The starting design is a 76-residue minibinder that lays two helices against the carrier domain of fatty acid synthase subunit alpha from Saccharomyces cerevisiae. All structures and outcomes described here are computed predictions, and none has been measured.

Target sequence: VKASLLLHVLVAHKLKKSLDSIPMSKTIKDLVGGKSTVQNEILGDLGKEFGTTPEKPEETPLEELAETFQDTFSGA

Starting binder: SRMQLRAVQRLVRRLQRMYNHYIRRLEAVPDGSPAAIRLDAIIDRVTPRLADAIRREMRLIPLVAREERAAAGLPN

On binder helix 1, Q16, Y19, N20 and I23 cover target L5, A12, H13 and the loop from K16 to L19. On helix 2, D40 and D44 form salt bridges with target K16, and R55 forms one with target E49. Binder T47, L50 and I54 follow the target helix from H13 to L5, while E57 and M58 sit by target K2. This design is the first lead, and each variant is made from and compared with the current lead.

## Variant 1: positions 23, 50 and 58

I23Y+L50Y+M58V ranks far worse than the starting design. In the lead, binder I23 rests against target K16, K17 and S18, L50 against target V9, and M58 against target K2, A3 and F73. The variant cannot be placed reliably, so its contacts are unknown. The tyrosines may be too bulky for these sites, but no single mutation can be blamed.

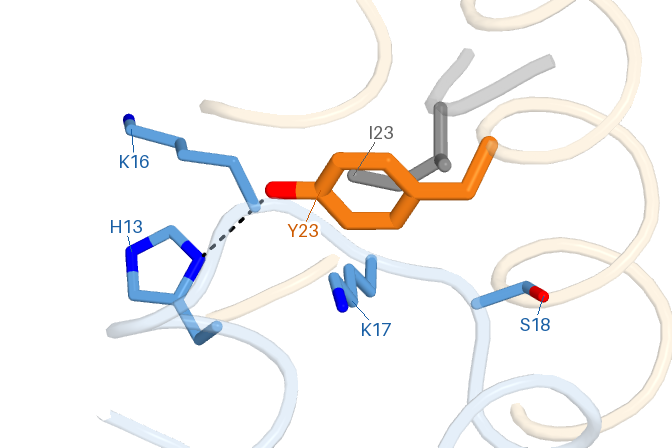
Binder I23Y near target H13, K16, K17 and S18, with the old side chain in gray, the new one in orange and target residues in blue. Here and below, any dashes link polar atoms that lie close in one sampled model; the description keeps to bonds found in a majority of the models.

## Variant 2: positions 16, 20 and 55

Q16Y+N20W+R55K gives a large predicted loss. Binder Q16 and N20 originally both touch target L19, with N20 hydrogen bonding to its backbone. Large rings could crowd this loop, and lysine may reach target E49 less easily than arginine, though there is no dependable pose to check either idea.

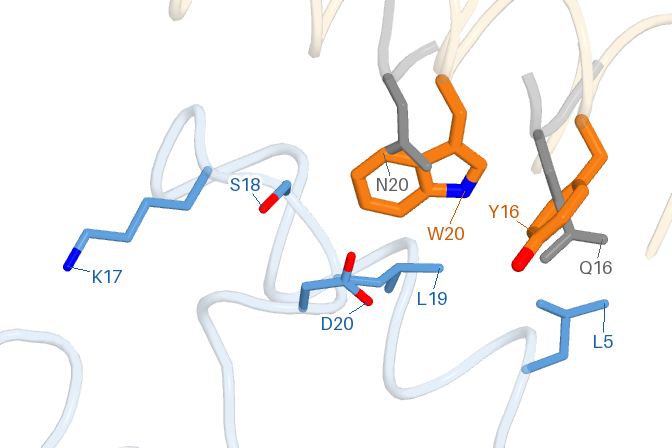
Binder N20W and Q16Y beside target L5 and K17 to D20.

## Variant 3: positions 20, 40 and 47

N20L+D40Q+T47W scores far below the current lead. Again, the binding geometry is uncertain. Leucine has no side-chain group to hydrogen bond with target L19, glutamine lacks the charge that pairs with target K16, and tryptophan adds bulk beside target H13. Any of these could contribute.

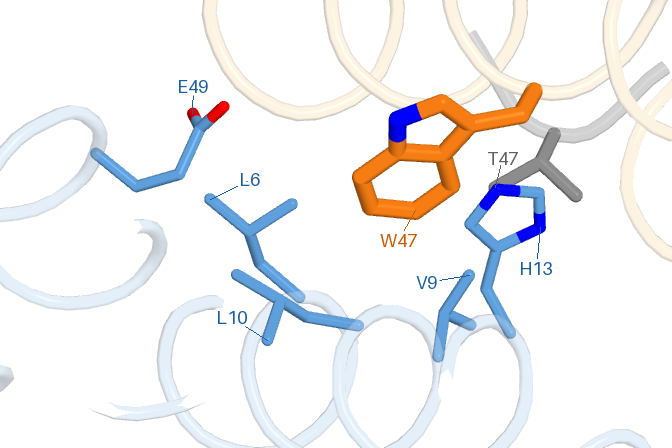
Binder T47W with target L6, V9, L10, H13 and E49.

## Variant 4: positions 24, 27 and 58

With R24D+E27Q+M58Q, predicted binding is essentially unchanged. Binder position 24 has no stable contact in either form, and position 27 only grazes the target. Binder Q58 stays against target K2 and F73, giving up A3 but adding a hydrogen bond to the K2 backbone, perhaps an even exchange.

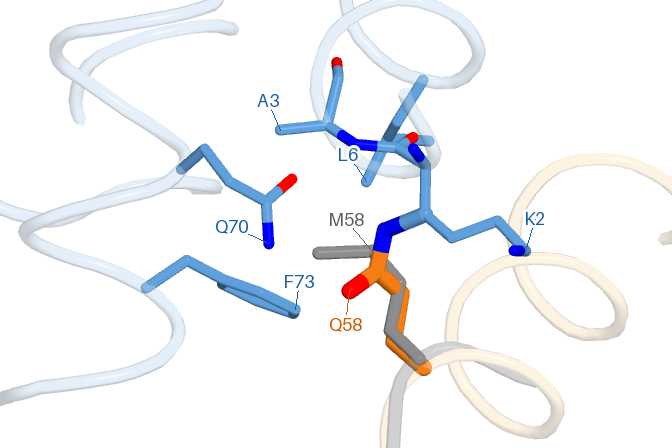
Binder M58Q among target K2, A3, L6, Q70 and F73.

## Variant 5: positions 19 and 58

Y19F+M58Q is predicted to be tolerated, without a gain. Lacking the hydroxyl, binder F19 loses hydrogen bonds to the backbone of target A12, H13 and K17, yet its ring still lies against A12, H13 and L19 and reaches V9. New polar contacts, from binder Q58 to target S74 and from binder R24 to target S18 and D20, may offset the losses, which include the salt bridge from binder D44 to target K16.

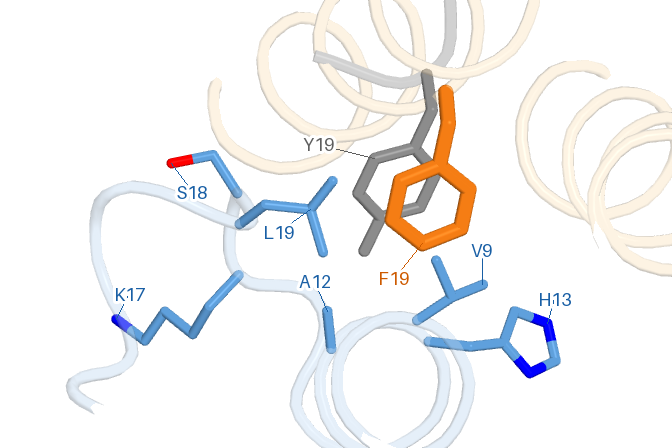
Binder Y19F with target V9, A12, H13 and K17 to L19.

## Variant 6: positions 16, 51 and 58

Q16M+A51V+M58Q ranks about level with the starting design, which remains the lead. Binder M16 meets target L5 and L19 just as glutamine does, V51 makes fuller contact with target L6, and Q58 lies against target V1 and F73 without a hydrogen bond. The added hydrophobic surface at 16 and 51 brings no evident benefit in this combination.

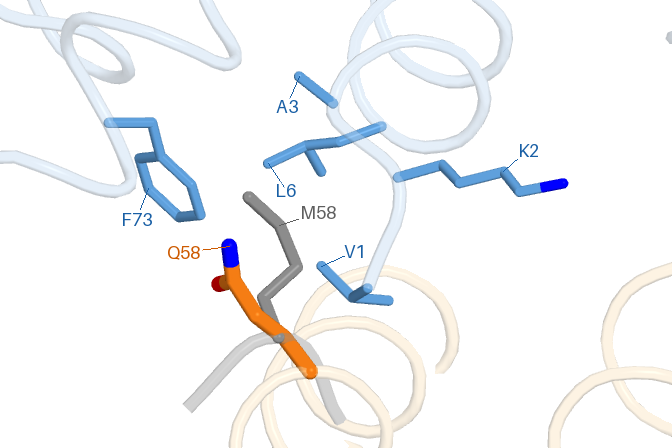
Binder M58Q near target V1, K2, A3, L6 and F73.

## Variant 7: positions 43, 51 and 57

I43Y+A51R+E57Y ranks better and becomes the current lead. Where alanine only brushes target L6, binder R51 lies along L6 and V9 and forms a salt bridge with target E49. Binder Y43 gains packing with target H13 and K16, and Y57 reaches target L5 as well as K2. Together these appear to outweigh a few lost contacts, including the hydrogen bond from binder D44 to target H13.

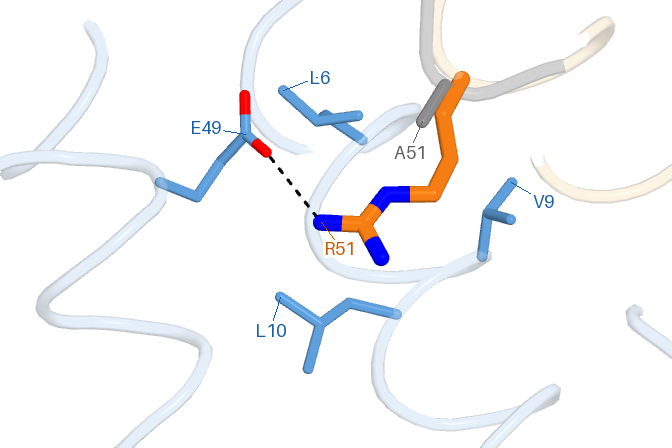
Binder A51R with target L6, V9, L10 and E49.

## Variant 8: positions 57, 58 and 62

Y57E+M58Q+P62N brings a predicted gain, and all three mutations carry forward. The restored binder E57 forms a salt bridge with target K2. Binder Q58, replacing a residue that offers only packing, hydrogen bonds to target Q70 and the backbone of V1 and K2, and nestles against F73 to G75. Binder N62 just grazes target S74. Since earlier variants containing M58Q bring no gain, the richer glutamine network may depend on its neighbors.

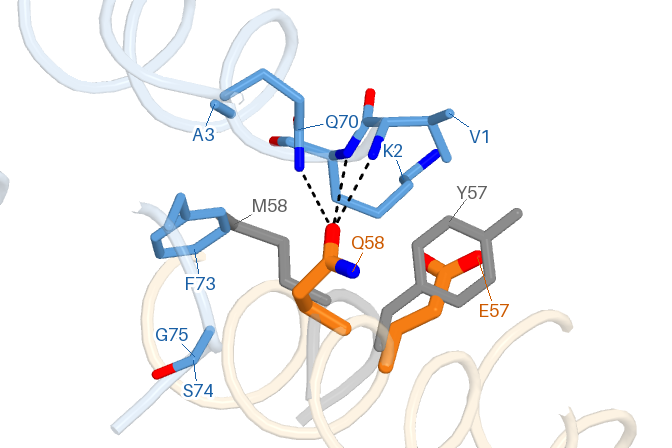
Binder M58Q and Y57E with target V1 to A3, Q70 and F73 to G75.

## Variant 9: positions 19 and 43

Y19F+Y43I scores above the current lead and replaces it. Binder F19 gives up the backbone hydrogen bonds of tyrosine and settles against target A12, H13 and L19. The restored I43 makes little contact, while binder L26 now meets target K16. These contacts do not clearly explain the gain, and the level result of variant 5 cautions against crediting Y19F alone.

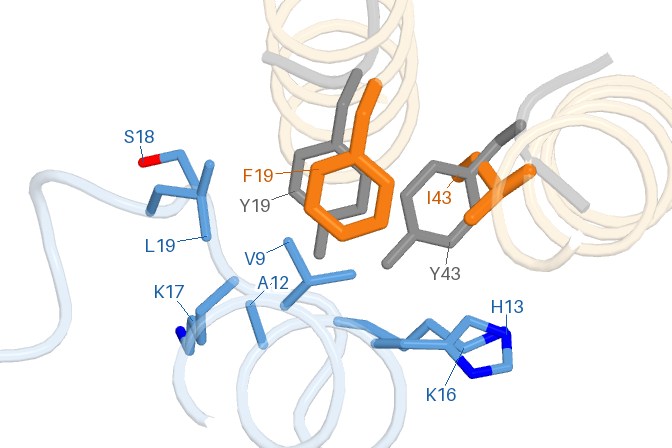
Binder Y19F and Y43I near target V9, A12, H13 and K16 to L19.

## Variant 10: positions 19, 51 and 58

F19Y+R51A+Q58M is predicted to be severely damaging. Binder Y19 recovers its hydrogen bonds to the target backbone, but A51 loses the salt bridge with target E49. Binder M58 keeps only packing with target K2 and F73, without the polar contacts of glutamine. The recovered bonds apparently cannot cover these losses.

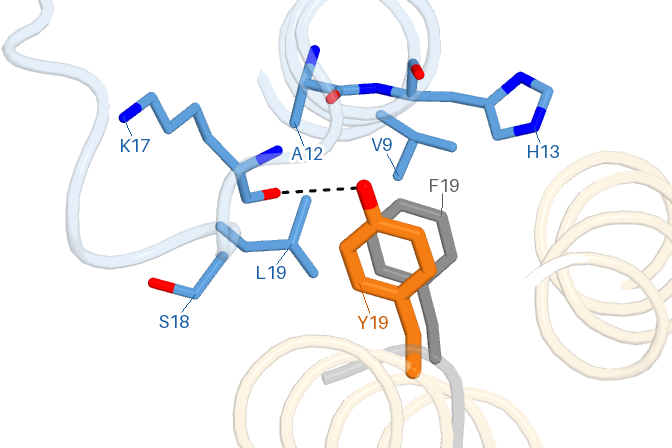
Binder F19Y beside target V9, A12, H13 and K17 to L19.

## Variant 11: positions 19, 27 and 51

F19Y+E27Q+R51A leaves predicted binding about unchanged, and the lead stays. Binder positions 19 and 51 change contacts as in variant 10, while Q27 remains peripheral. The main difference is that Q58 is retained, which points to Q58M as the likely source of that variant's large loss.

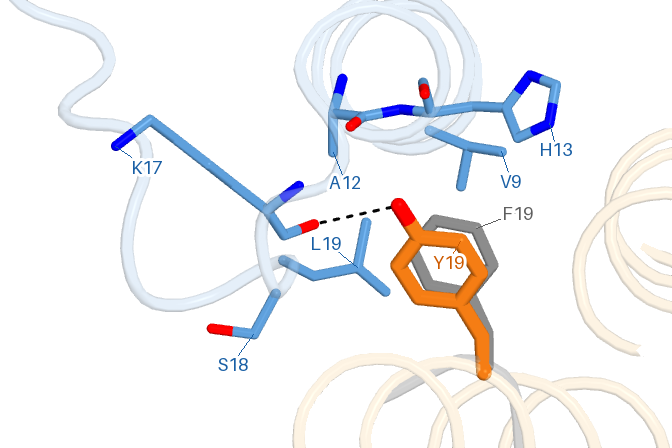
Binder F19Y with target V9, A12, H13, K17, S18 and L19.

## Variant 12: positions 27, 43 and 59

E27D+I43N+R59Q ranks worse. Binder positions 27 and 43 stay at the margin, and Q59 keeps the packing and backbone hydrogen bond that arginine makes with target G75. The cause may be indirect: binder L26 loses contact with target K16, and Q58 loses its hydrogen bond to the target K2 backbone.

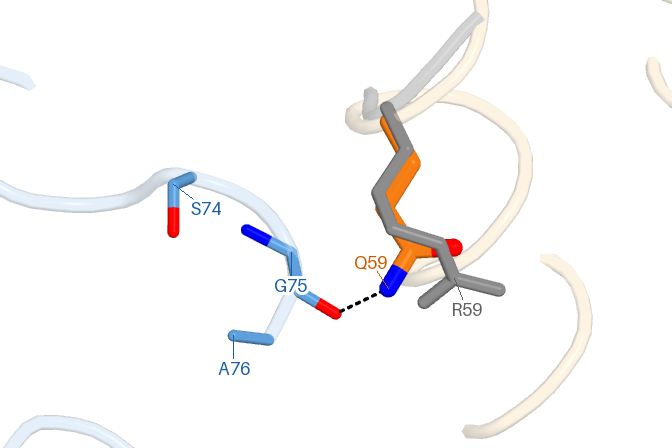
Binder R59Q beside target S74, G75 and A76.

## Variant 13: positions 55 and 59

With R55Y+R59T, predicted binding is sharply reduced. Binder Y55 touches target L6 and F73 and hydrogen bonds to E49, but the salt bridge of R55 is gone. The shorter T59 no longer holds target G75. New aromatic packing seems a poor substitute for these two polar links, although their separate roles are unresolved.

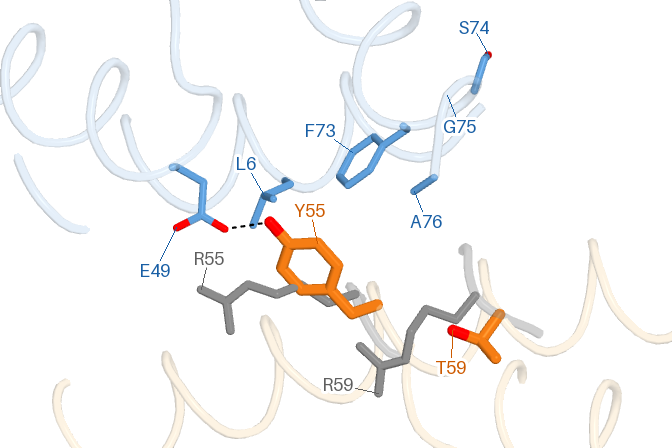
Binder R55Y and R59T with target L6, E49 and F73 to A76.

## Variant 14: positions 48 and 51

P48A+R51A is predicted to be advantageous and becomes the current lead. Contacts do not account for this: binder position 48 has no lasting target contact, and A51 gives up the salt bridge to target E49 and most of the packing with L6 and L10. Proline strains helices whereas alanine favors them, so P48A may steady helix 2. As in variant 11, R51 appears dispensable.

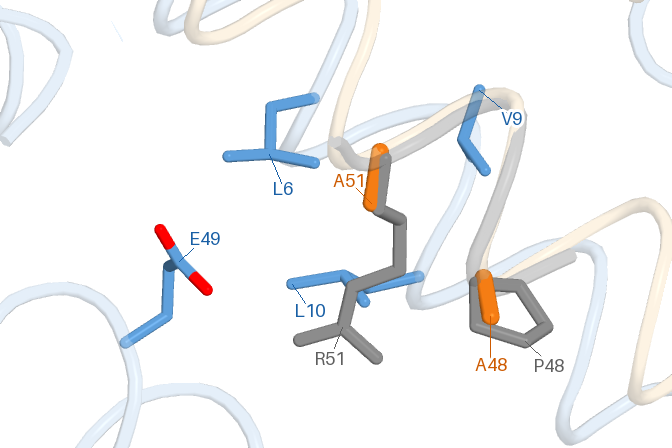
Binder R51A and P48A with target L6, V9, L10 and E49.

## Variant 15: positions 23, 58 and 61

I23R+Q58D+I61W scores far below the current lead. Binder D58 touches target V1 and F73 but makes none of the hydrogen bonds of glutamine, and position 61 shifts from target K2 to V1. Binder R23 gains a hydrogen bond to the target K16 backbone, while N20 loses its bond to target L19. The result fits an important role for Q58 without isolating it.

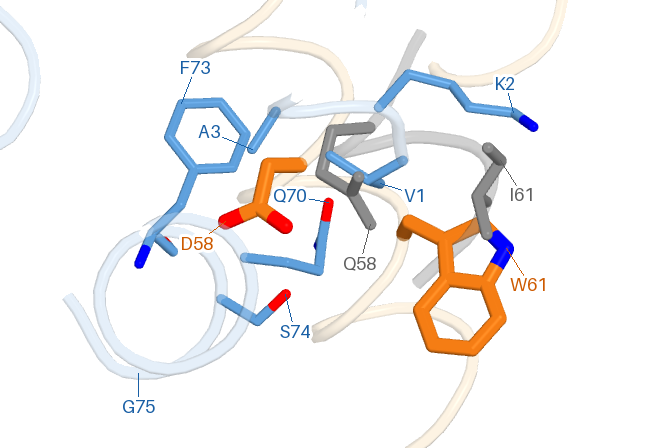
Binder Q58D and I61W near target V1 to A3, Q70 and F73 to G75.

## The final design and what the target favors

The best design is variant 14, which carries Y19F+P48A+M58Q+P62N relative to the start. It ranks far better than the starting design, and its interface is predicted with confidence.

Final binder: SRMQLRAVQRLVRRLQRMFNHYIRRLEAVPDGSPAAIRLDAIIDRVTARLADAIRREQRLINLVAREERAAAGLPN

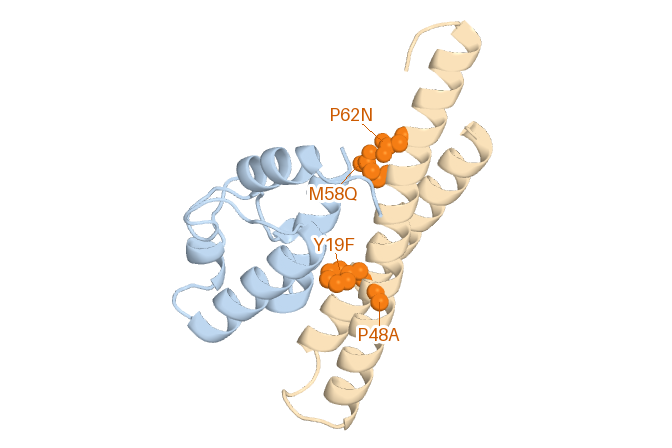
The whole final complex, with the target in pale blue, the binder in pale orange and side chains that differ from the start as orange spheres.

The predictions favor a hydrophobic center, with binder F19 against target A12, H13 and L19, I23 along the adjoining loop, and L50 and I54 over target V9, L5 and L6. Polar anchors surround it: binder N20 to the target L19 backbone, D40 to target K16, D44 to target H13, R55 to target E49, E57 to target K2 and R59 to target G75. At binder position 58, the later designs favor glutamine, which is long enough to link the target's N-terminal backbone with Q70. Alanine at 48 may support the helix, while 51 needs no large side chain.

The predictions disfavor combinations that put bulky aromatics at binder positions 16, 20, 23, 47 or 50, remove R55 and R59 together, or replace Q58 once its hydrogen-bond network has formed. Because the mutations come in groups, each single-position preference remains an inference.